# Mutating a minibinder against the ADP-ribose pyrophosphatase YjhB

The target is YjhB, a NUDIX-family ADP-ribose pyrophosphatase from Bacillales.

Target sequence: MAASEYYDSLRAKVGAELIYMPCTAAVIRNENNEILFLQAENGEWDLPTGAMEPGETPSQALIRKVWEETGLHVQPIQLQGVFTGKDFRHTYENGDQVEYVMLCFECVVRGGRLDAGSIAAGTAAYYSSCSIPQLVLPYPDSLFADFDHAASFF

Starting binder: DFELKELVAALMATDDPEEKLEILEQMYEVAEEAMEESENSRDLKHIKDLIEELIELLRDYIASGGDDDDEEWEDIQWLMQTLQEQVMNQ

Predicted complex (target, then binder):
Amino acid sequence: MAASEYYDSLRAKVGAELIYMPCTAAVIRNENNEILFLQAENGEWDLPTGAMEPGETPSQALIRKVWEETGLHVQPIQLQGVFTGKDFRHTYENGDQVEYVMLCFECVVRGGRLDAGSIAAGTAAYYSSCSIPQLVLPYPDSLFADFDHAASFF
Amino acid sequence: DFELKELVAALMATDDPEEKLEILEQMYEVAEEAMEESENSRDLKHIKDLIEELIELLRDYIASGGDDDDEEWEDIQWLMQTLQEQVMNQ
């Protein structure tokens, strides 16, 4: 049963009305503490993200979506924030409305290789926290601050 | 799928890296056969990719003499747990 069937079925029942969509986003850092972003078709950048499917925990959804989009196997280690509300609302060209409930996690890479062929639109890049590119969603700057694992991990 | 569940239990029960590698190689063949049947191929692709990564990491670990670099073994252990969770959710 394909995961996208749930959201397609819901949309078919409600039309263009606003739906809330629980999603996960991953902050993945390399050895230089630079953060991985994926380029959207409009040239803006986004964290690796994806909608949770029925039956998934946030960790399961994040692990799956990061692998699907990047080829990386990551472990979420801390929930850094939940971002939602008007700033995380989107209206598609056909009028469909969604408001994300974005659960954002700090992650560590446990395996895999970043694979440009796994990325539908083609580009991934690491950016330092001091030079974050223009993003699709308005995450607060504090999300990208250097992460000190010793003090914030339980 | 039923065979994968038995194999992942065996994988988690042994502490011997050589035995783990043999089991993972069996799991790979079973996963590939299941994908040819055109079942839920996205979940199977993820499982197969986890198996491939684990095989590569274990071969490197064994070739290095098995000295415990805590980070390398932690990666292997976490990936095996992830594989177990993915297989059991089949």

Every structure and binding outcome described here is computed rather than measured.

## H46V

Q: The binder's His46, in helix 3, rests against the target's Trp67. What happens with valine in its place?

A: The mutation is computed to be strongly unfavorable and is dropped. No reliable binding pose emerges. A short, branched side chain probably cannot replace histidine's flat ring against the tryptophan.

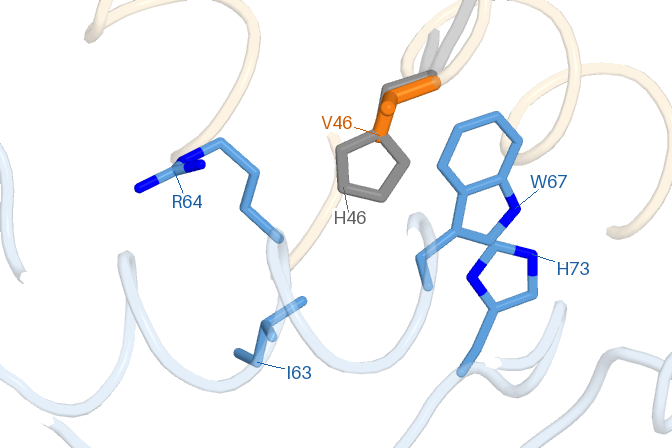
H46V near the target's Ile63, Arg64, Trp67 and His73, with the old side chain gray, the new one orange and target residues blue. These views use one predicted model apiece and draw its polar contacts as dashes; the discussion ignores those that don't recur across predictions.

## D75E

Q: In binder helix 4, Asp75 touches the target's Arg110 and forms a salt bridge with it. How does the longer glutamate compare?

A: Glutamate is computed to be highly unfavorable, so aspartate stays. The binder's placement becomes uncertain. Since the charge is unchanged, side-chain length seems to matter.

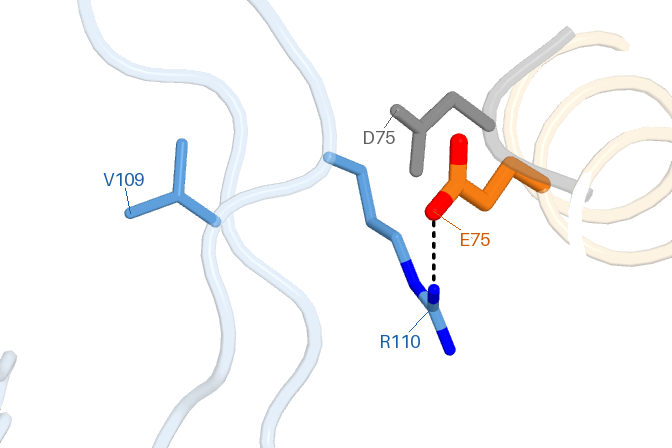
D75E beside the target's Val109 and Arg110.

## W78L

Q: Trp78, in binder helix 4, lies across the target's Ile63, Val74, Gln75 and Arg110. What does leucine do here?

A: This candidate is set aside, as it is computed to be strongly unfavorable. The complex cannot be modelled with confidence. Leucine is hydrophobic but probably too small to cover this patch.

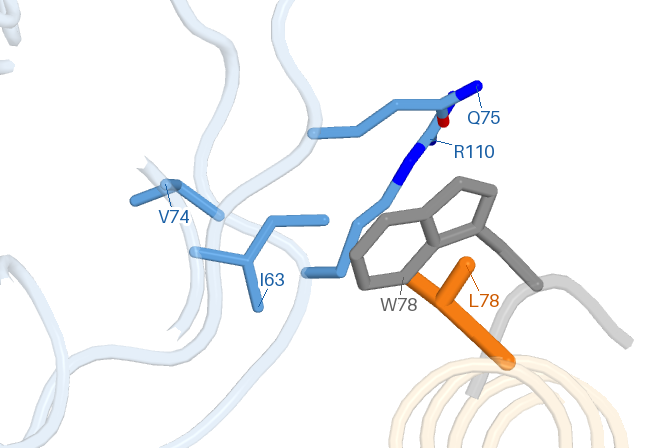
W78L with the target's Ile63, Val74, Gln75 and Arg110.

## W78H

Q: What if histidine replaces the binder's Trp78 against that same patch?

A: Histidine is computed to be unfavorable, and tryptophan remains. The new ring hydrogen-bonds to the target's Gln75 and still touches Arg110, but misses Ile63 and Val74. The polar gain apparently does not repay the lost hydrophobic contact.

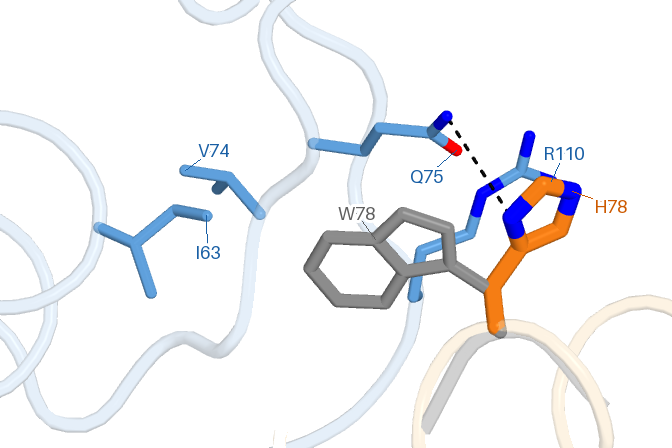
W78H with the target's Ile63, Val74, Gln75 and Arg110.

## L50M

Q: Leu50, in binder helix 3, leans on the target's His73. How does methionine fare?

A: The change is computed to be favorable, and this candidate becomes the parent sequence. Met50 still touches His73, while the binder's Trp78 now reaches that residue too and its Arg42 settles against the target's Glu68. Flexible methionine may let the helices sit more snugly.

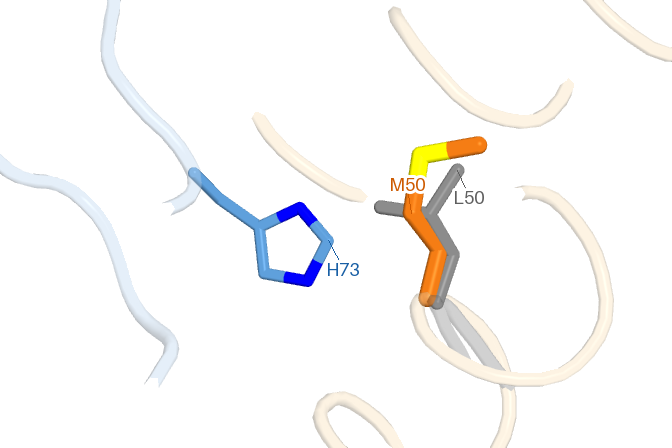
L50M beside the target's His73.

## D75L

Q: The binder's Asp75 pairs with the target's Arg110. What follows from substituting uncharged leucine?

A: Leucine is computed to be unfavorable and is not kept. It touches the target's His73, Arg110 and Gly111, but cannot form the salt bridge, and the binder shifts. Binder Arg42 trades the target's Glu68 for its Glu56, and binder Asp49 loses its hydrogen bond to target Trp67. The aspartate may help hold the binder in register.

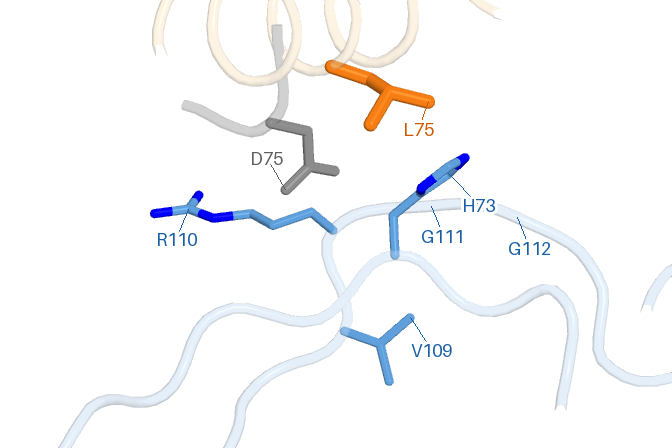
D75L among the target's His73, Val109, Arg110, Gly111 and Gly112.

## D49S

Q: Asp49, in binder helix 3, lies against the target's Trp67 and hydrogen-bonds to it and to His73. What is the effect of serine?

A: Computed to be favorable, D49S joins L50M in the parent sequence. Serine makes the same contacts, so these alone do not explain the gain. A small, neutral hydroxyl may cost less to bury than a carboxylate.

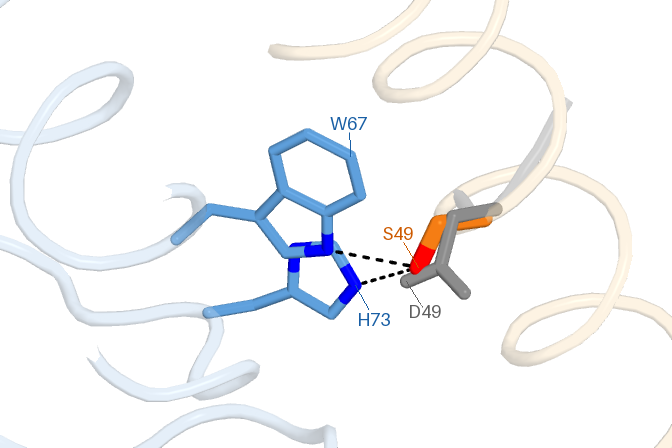
D49S with the target's Trp67 and His73.

## W78F

Q: The binder's Trp78 now spans the target's Ile63, His73, Val74, Gln75 and Arg110. How does phenylalanine compare?

A: The swap is computed to be unfavorable, so the parent sequence stands. Phe78 keeps Val74, Gln75 and Arg110 but loses Ile63 and His73. Together with leucine and histidine, this suggests that the site calls for tryptophan's full breadth.

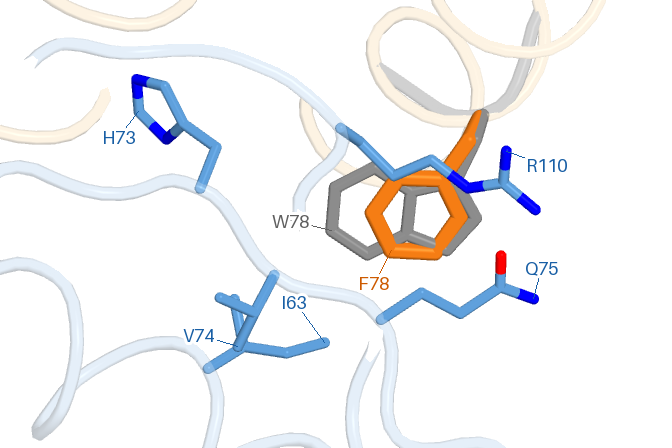
W78F with the target's Ile63, His73, Val74, Gln75 and Arg110.

## D43Q

Q: Asp43, in binder helix 3, has no lasting contact with the target. What happens when it becomes glutamine?

A: The mutation is computed to be roughly neutral and is not carried forward. Glutamine finds no steady partner either, which probably explains the indifference.

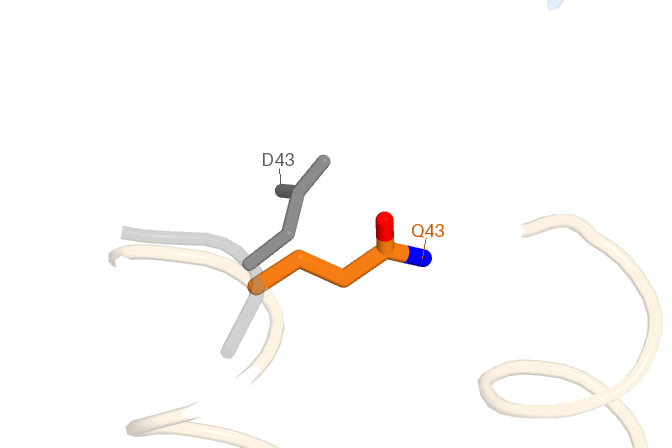
D43Q, with no target residue near enough to draw.

## H46V in the L50M/D49S background

Q: The binder's His46 now touches the target's Ile63 as well as Trp67. How does valine fare in this setting?

A: It is again computed to be strongly unfavorable, and histidine stays. Val46 reaches Trp67 but not Ile63. Binder Arg42 also loses its salt bridge to target Glu68, and binder Met50 leaves target His73. The histidine ring likely helps seat helix 3.

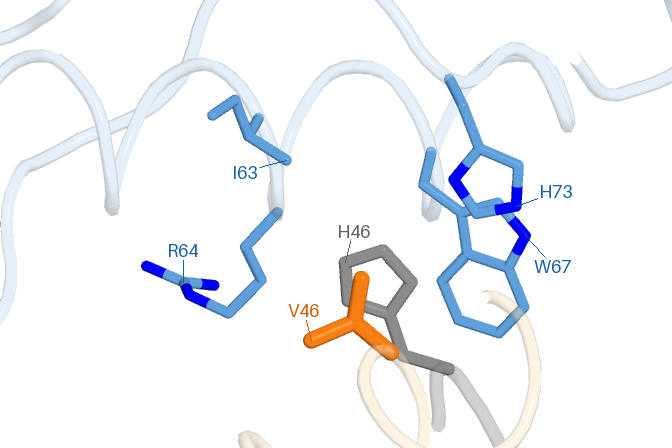
H46V near the target's Ile63, Arg64, Trp67 and His73.

## S49I

Q: The binder's Ser49 sits against the target's Trp67, hydrogen-bonding to it and to His73. What does isoleucine bring?

A: Isoleucine is computed to be highly unfavorable and is discarded. The prediction offers no trustworthy pose. Unlike aspartate and serine, this bulky side chain cannot form hydrogen bonds, and it may also crowd the target's rings.

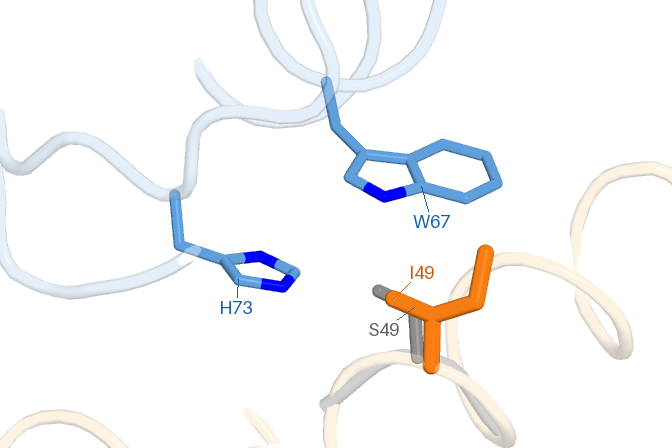
S49I laid onto the parent's pose, with the target's Trp67 and His73.

## L79N

Q: Leu79, in binder helix 4, touches the target's His73. What if it becomes asparagine?

A: Leucine stays, because the replacement is computed to be strongly unfavorable. Asn79 hydrogen-bonds to the backbone of target Arg110, but neither it nor binder Trp78 touches His73 any longer. Nonpolar packing seems to be worth more here than the new bond.

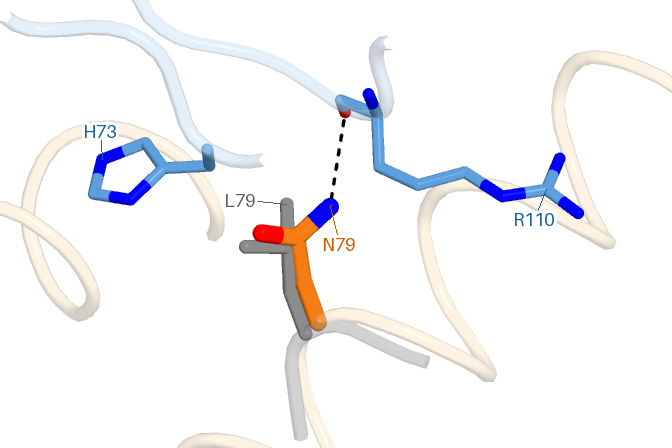
L79N with the target's His73 and Arg110.

## A31V

Q: Ala31, in binder helix 2, makes no regular contact with the target. What is the effect of valine?

A: It is computed to make little difference, and the parent sequence is unchanged. Val31 also stays clear of the target, and the fold presumably absorbs the extra bulk.

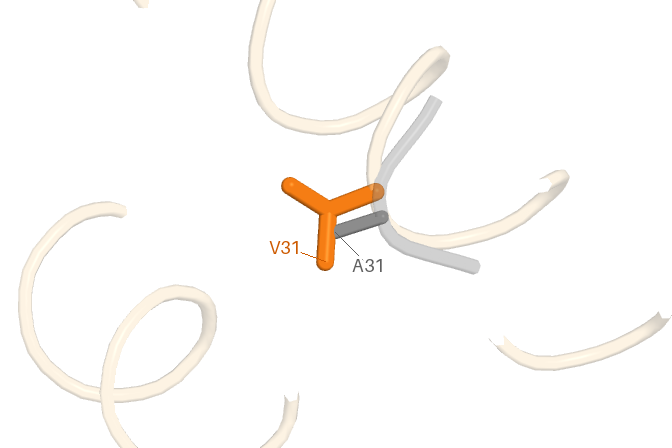
A31V, with no target residue within drawing range.

## R42M

Q: Arg42, in binder helix 3, touches the target's Glu68 and forms a salt bridge with it. How does methionine compare?

A: The exchange is computed to be about neutral, and arginine is retained. Met42 gives up the salt bridge but lies against the target's Trp67 and Glu68. The added packing may offset the lost charge pairing.

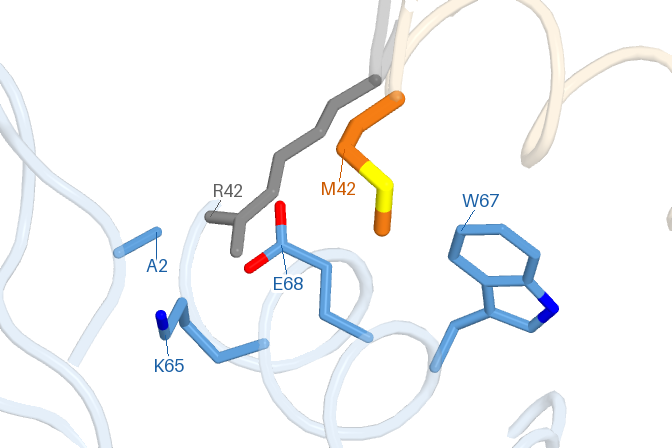
R42M with the target's Ala2, Lys65, Trp67 and Glu68.

## M50D

Q: The binder's Met50 rests on the target's His73. What happens with aspartate there?

A: Computed to be strongly unfavorable, this candidate is dropped. No dependable arrangement of the proteins is found. Leucine and methionine both offer His73 a nonpolar surface, whereas a short, charged group is probably costly to bury.

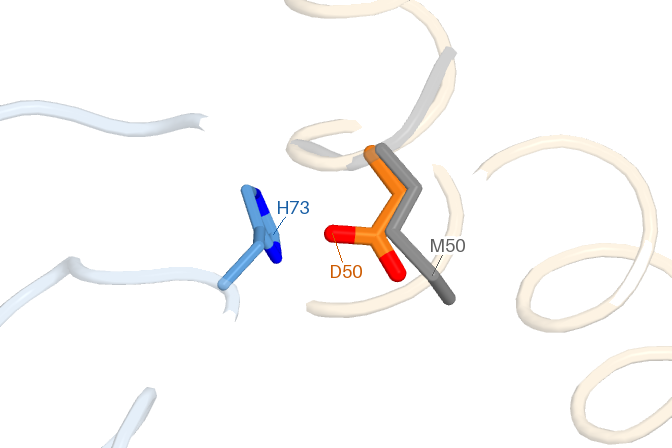
M50D laid onto the parent's pose, beside the target's His73.

## E85K

Q: Glu85, in binder helix 4, hydrogen-bonds to the target's Gln60. What does reversing its charge with lysine do?

A: The reversal is computed to be essentially neutral and is not adopted. Lys85 has no persistent target contact, suggesting that the bond to Gln60 contributes little.

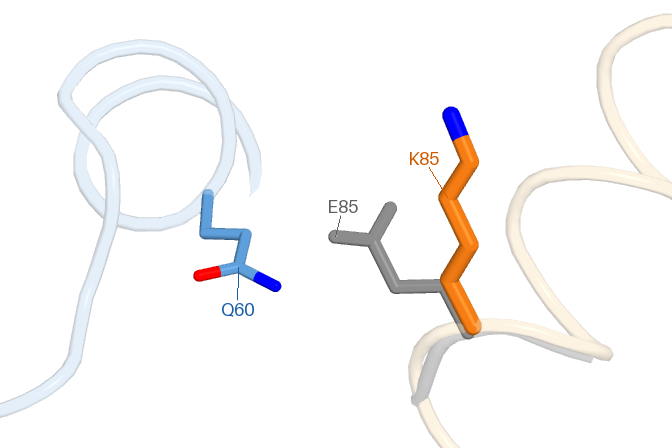
E85K near the target's Gln60.

## D75L in the L50M/D49S background

Q: With Ser49 in place, the binder's Asp75 still forms its salt bridge with the target's Arg110. How does leucine fare now?

A: This time it is computed to be strongly unfavorable, and aspartate remains. Leu75 touches Arg110 without pairing with its charge, and binder Trp78 loses target His73. Alongside the glutamate result, this suggests that the position needs both negative charge and a short reach.

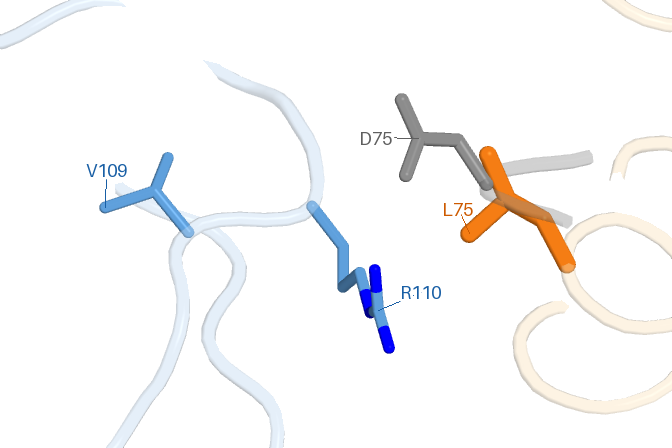
D75L beside the target's Val109 and Arg110.

## E53N

Q: Glu53, in binder helix 3, touches the target's His73 and Gly111 and hydrogen-bonds to the backbone of Gly112. What changes with asparagine?

A: The effect is computed to be close to neutral, so glutamate stays. Asn53 reproduces those contacts, probably because a backbone hydrogen bond needs a polar partner but no charge.

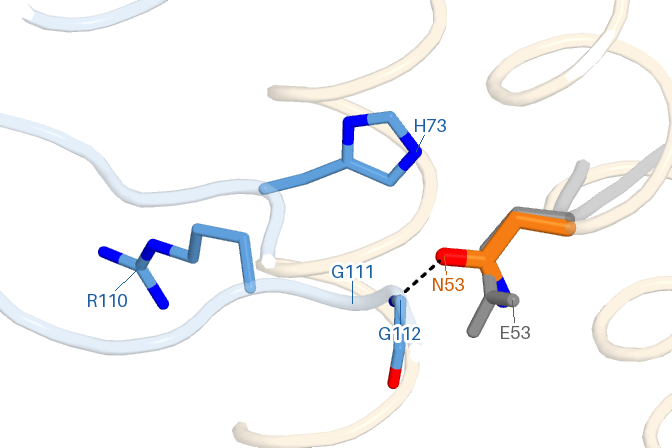
E53N with the target's His73, Arg110, Gly111 and Gly112.

## What the target wants from a binder

The best design overall is L50M/D49S. It is computed to be far more favorable than the starting binder, and its interface is confidently predicted.

Final sequence: DFELKELVAALMATDDPEEKLEILEQMYEVAEEAMEESENSRDLKHIKSMIEELIELLRDYIASGGDDDDEEWEDIQWLMQTLQEQVMNQ

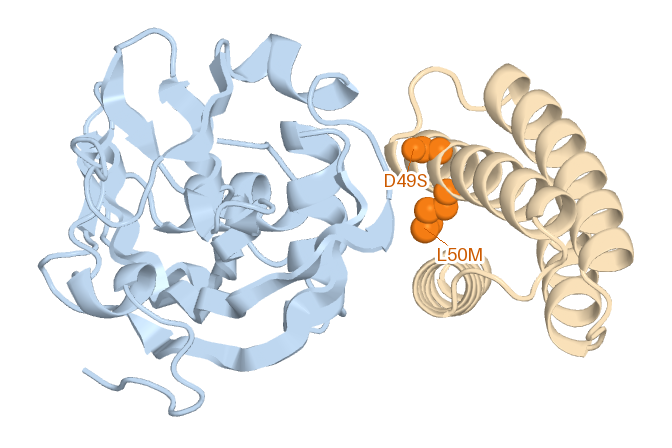
The final complex, with the target pale blue, the binder pale orange and the L50M/D49S side chains as orange spheres.

The predictions favor a binder whose helices 3 and 4 cover the target's Ile63, Trp67, His73 and Arg110. On binder helix 3, they prefer histidine at 46 against Ile63 and Trp67, a small hydrogen-bonding serine at 49 that reaches Trp67 and His73, and a flexible, nonpolar methionine at 50 against His73. On binder helix 4, they prefer aspartate at 75 to pair with Arg110, tryptophan at 78 for broad coverage, and leucine at 79 against His73.

Binder positions 31, 42, 43, 53 and 85 look more forgiving, though each is tested with only one substitute.

The predictions argue against valine at binder position 46, hydrophobic bulk at 49, negative charge at 50, a longer or nonpolar residue at 75, smaller side chains at 78 and a polar one at 79. At 78 and 79 in particular, they favor keeping the packing over trading it for a new hydrogen bond.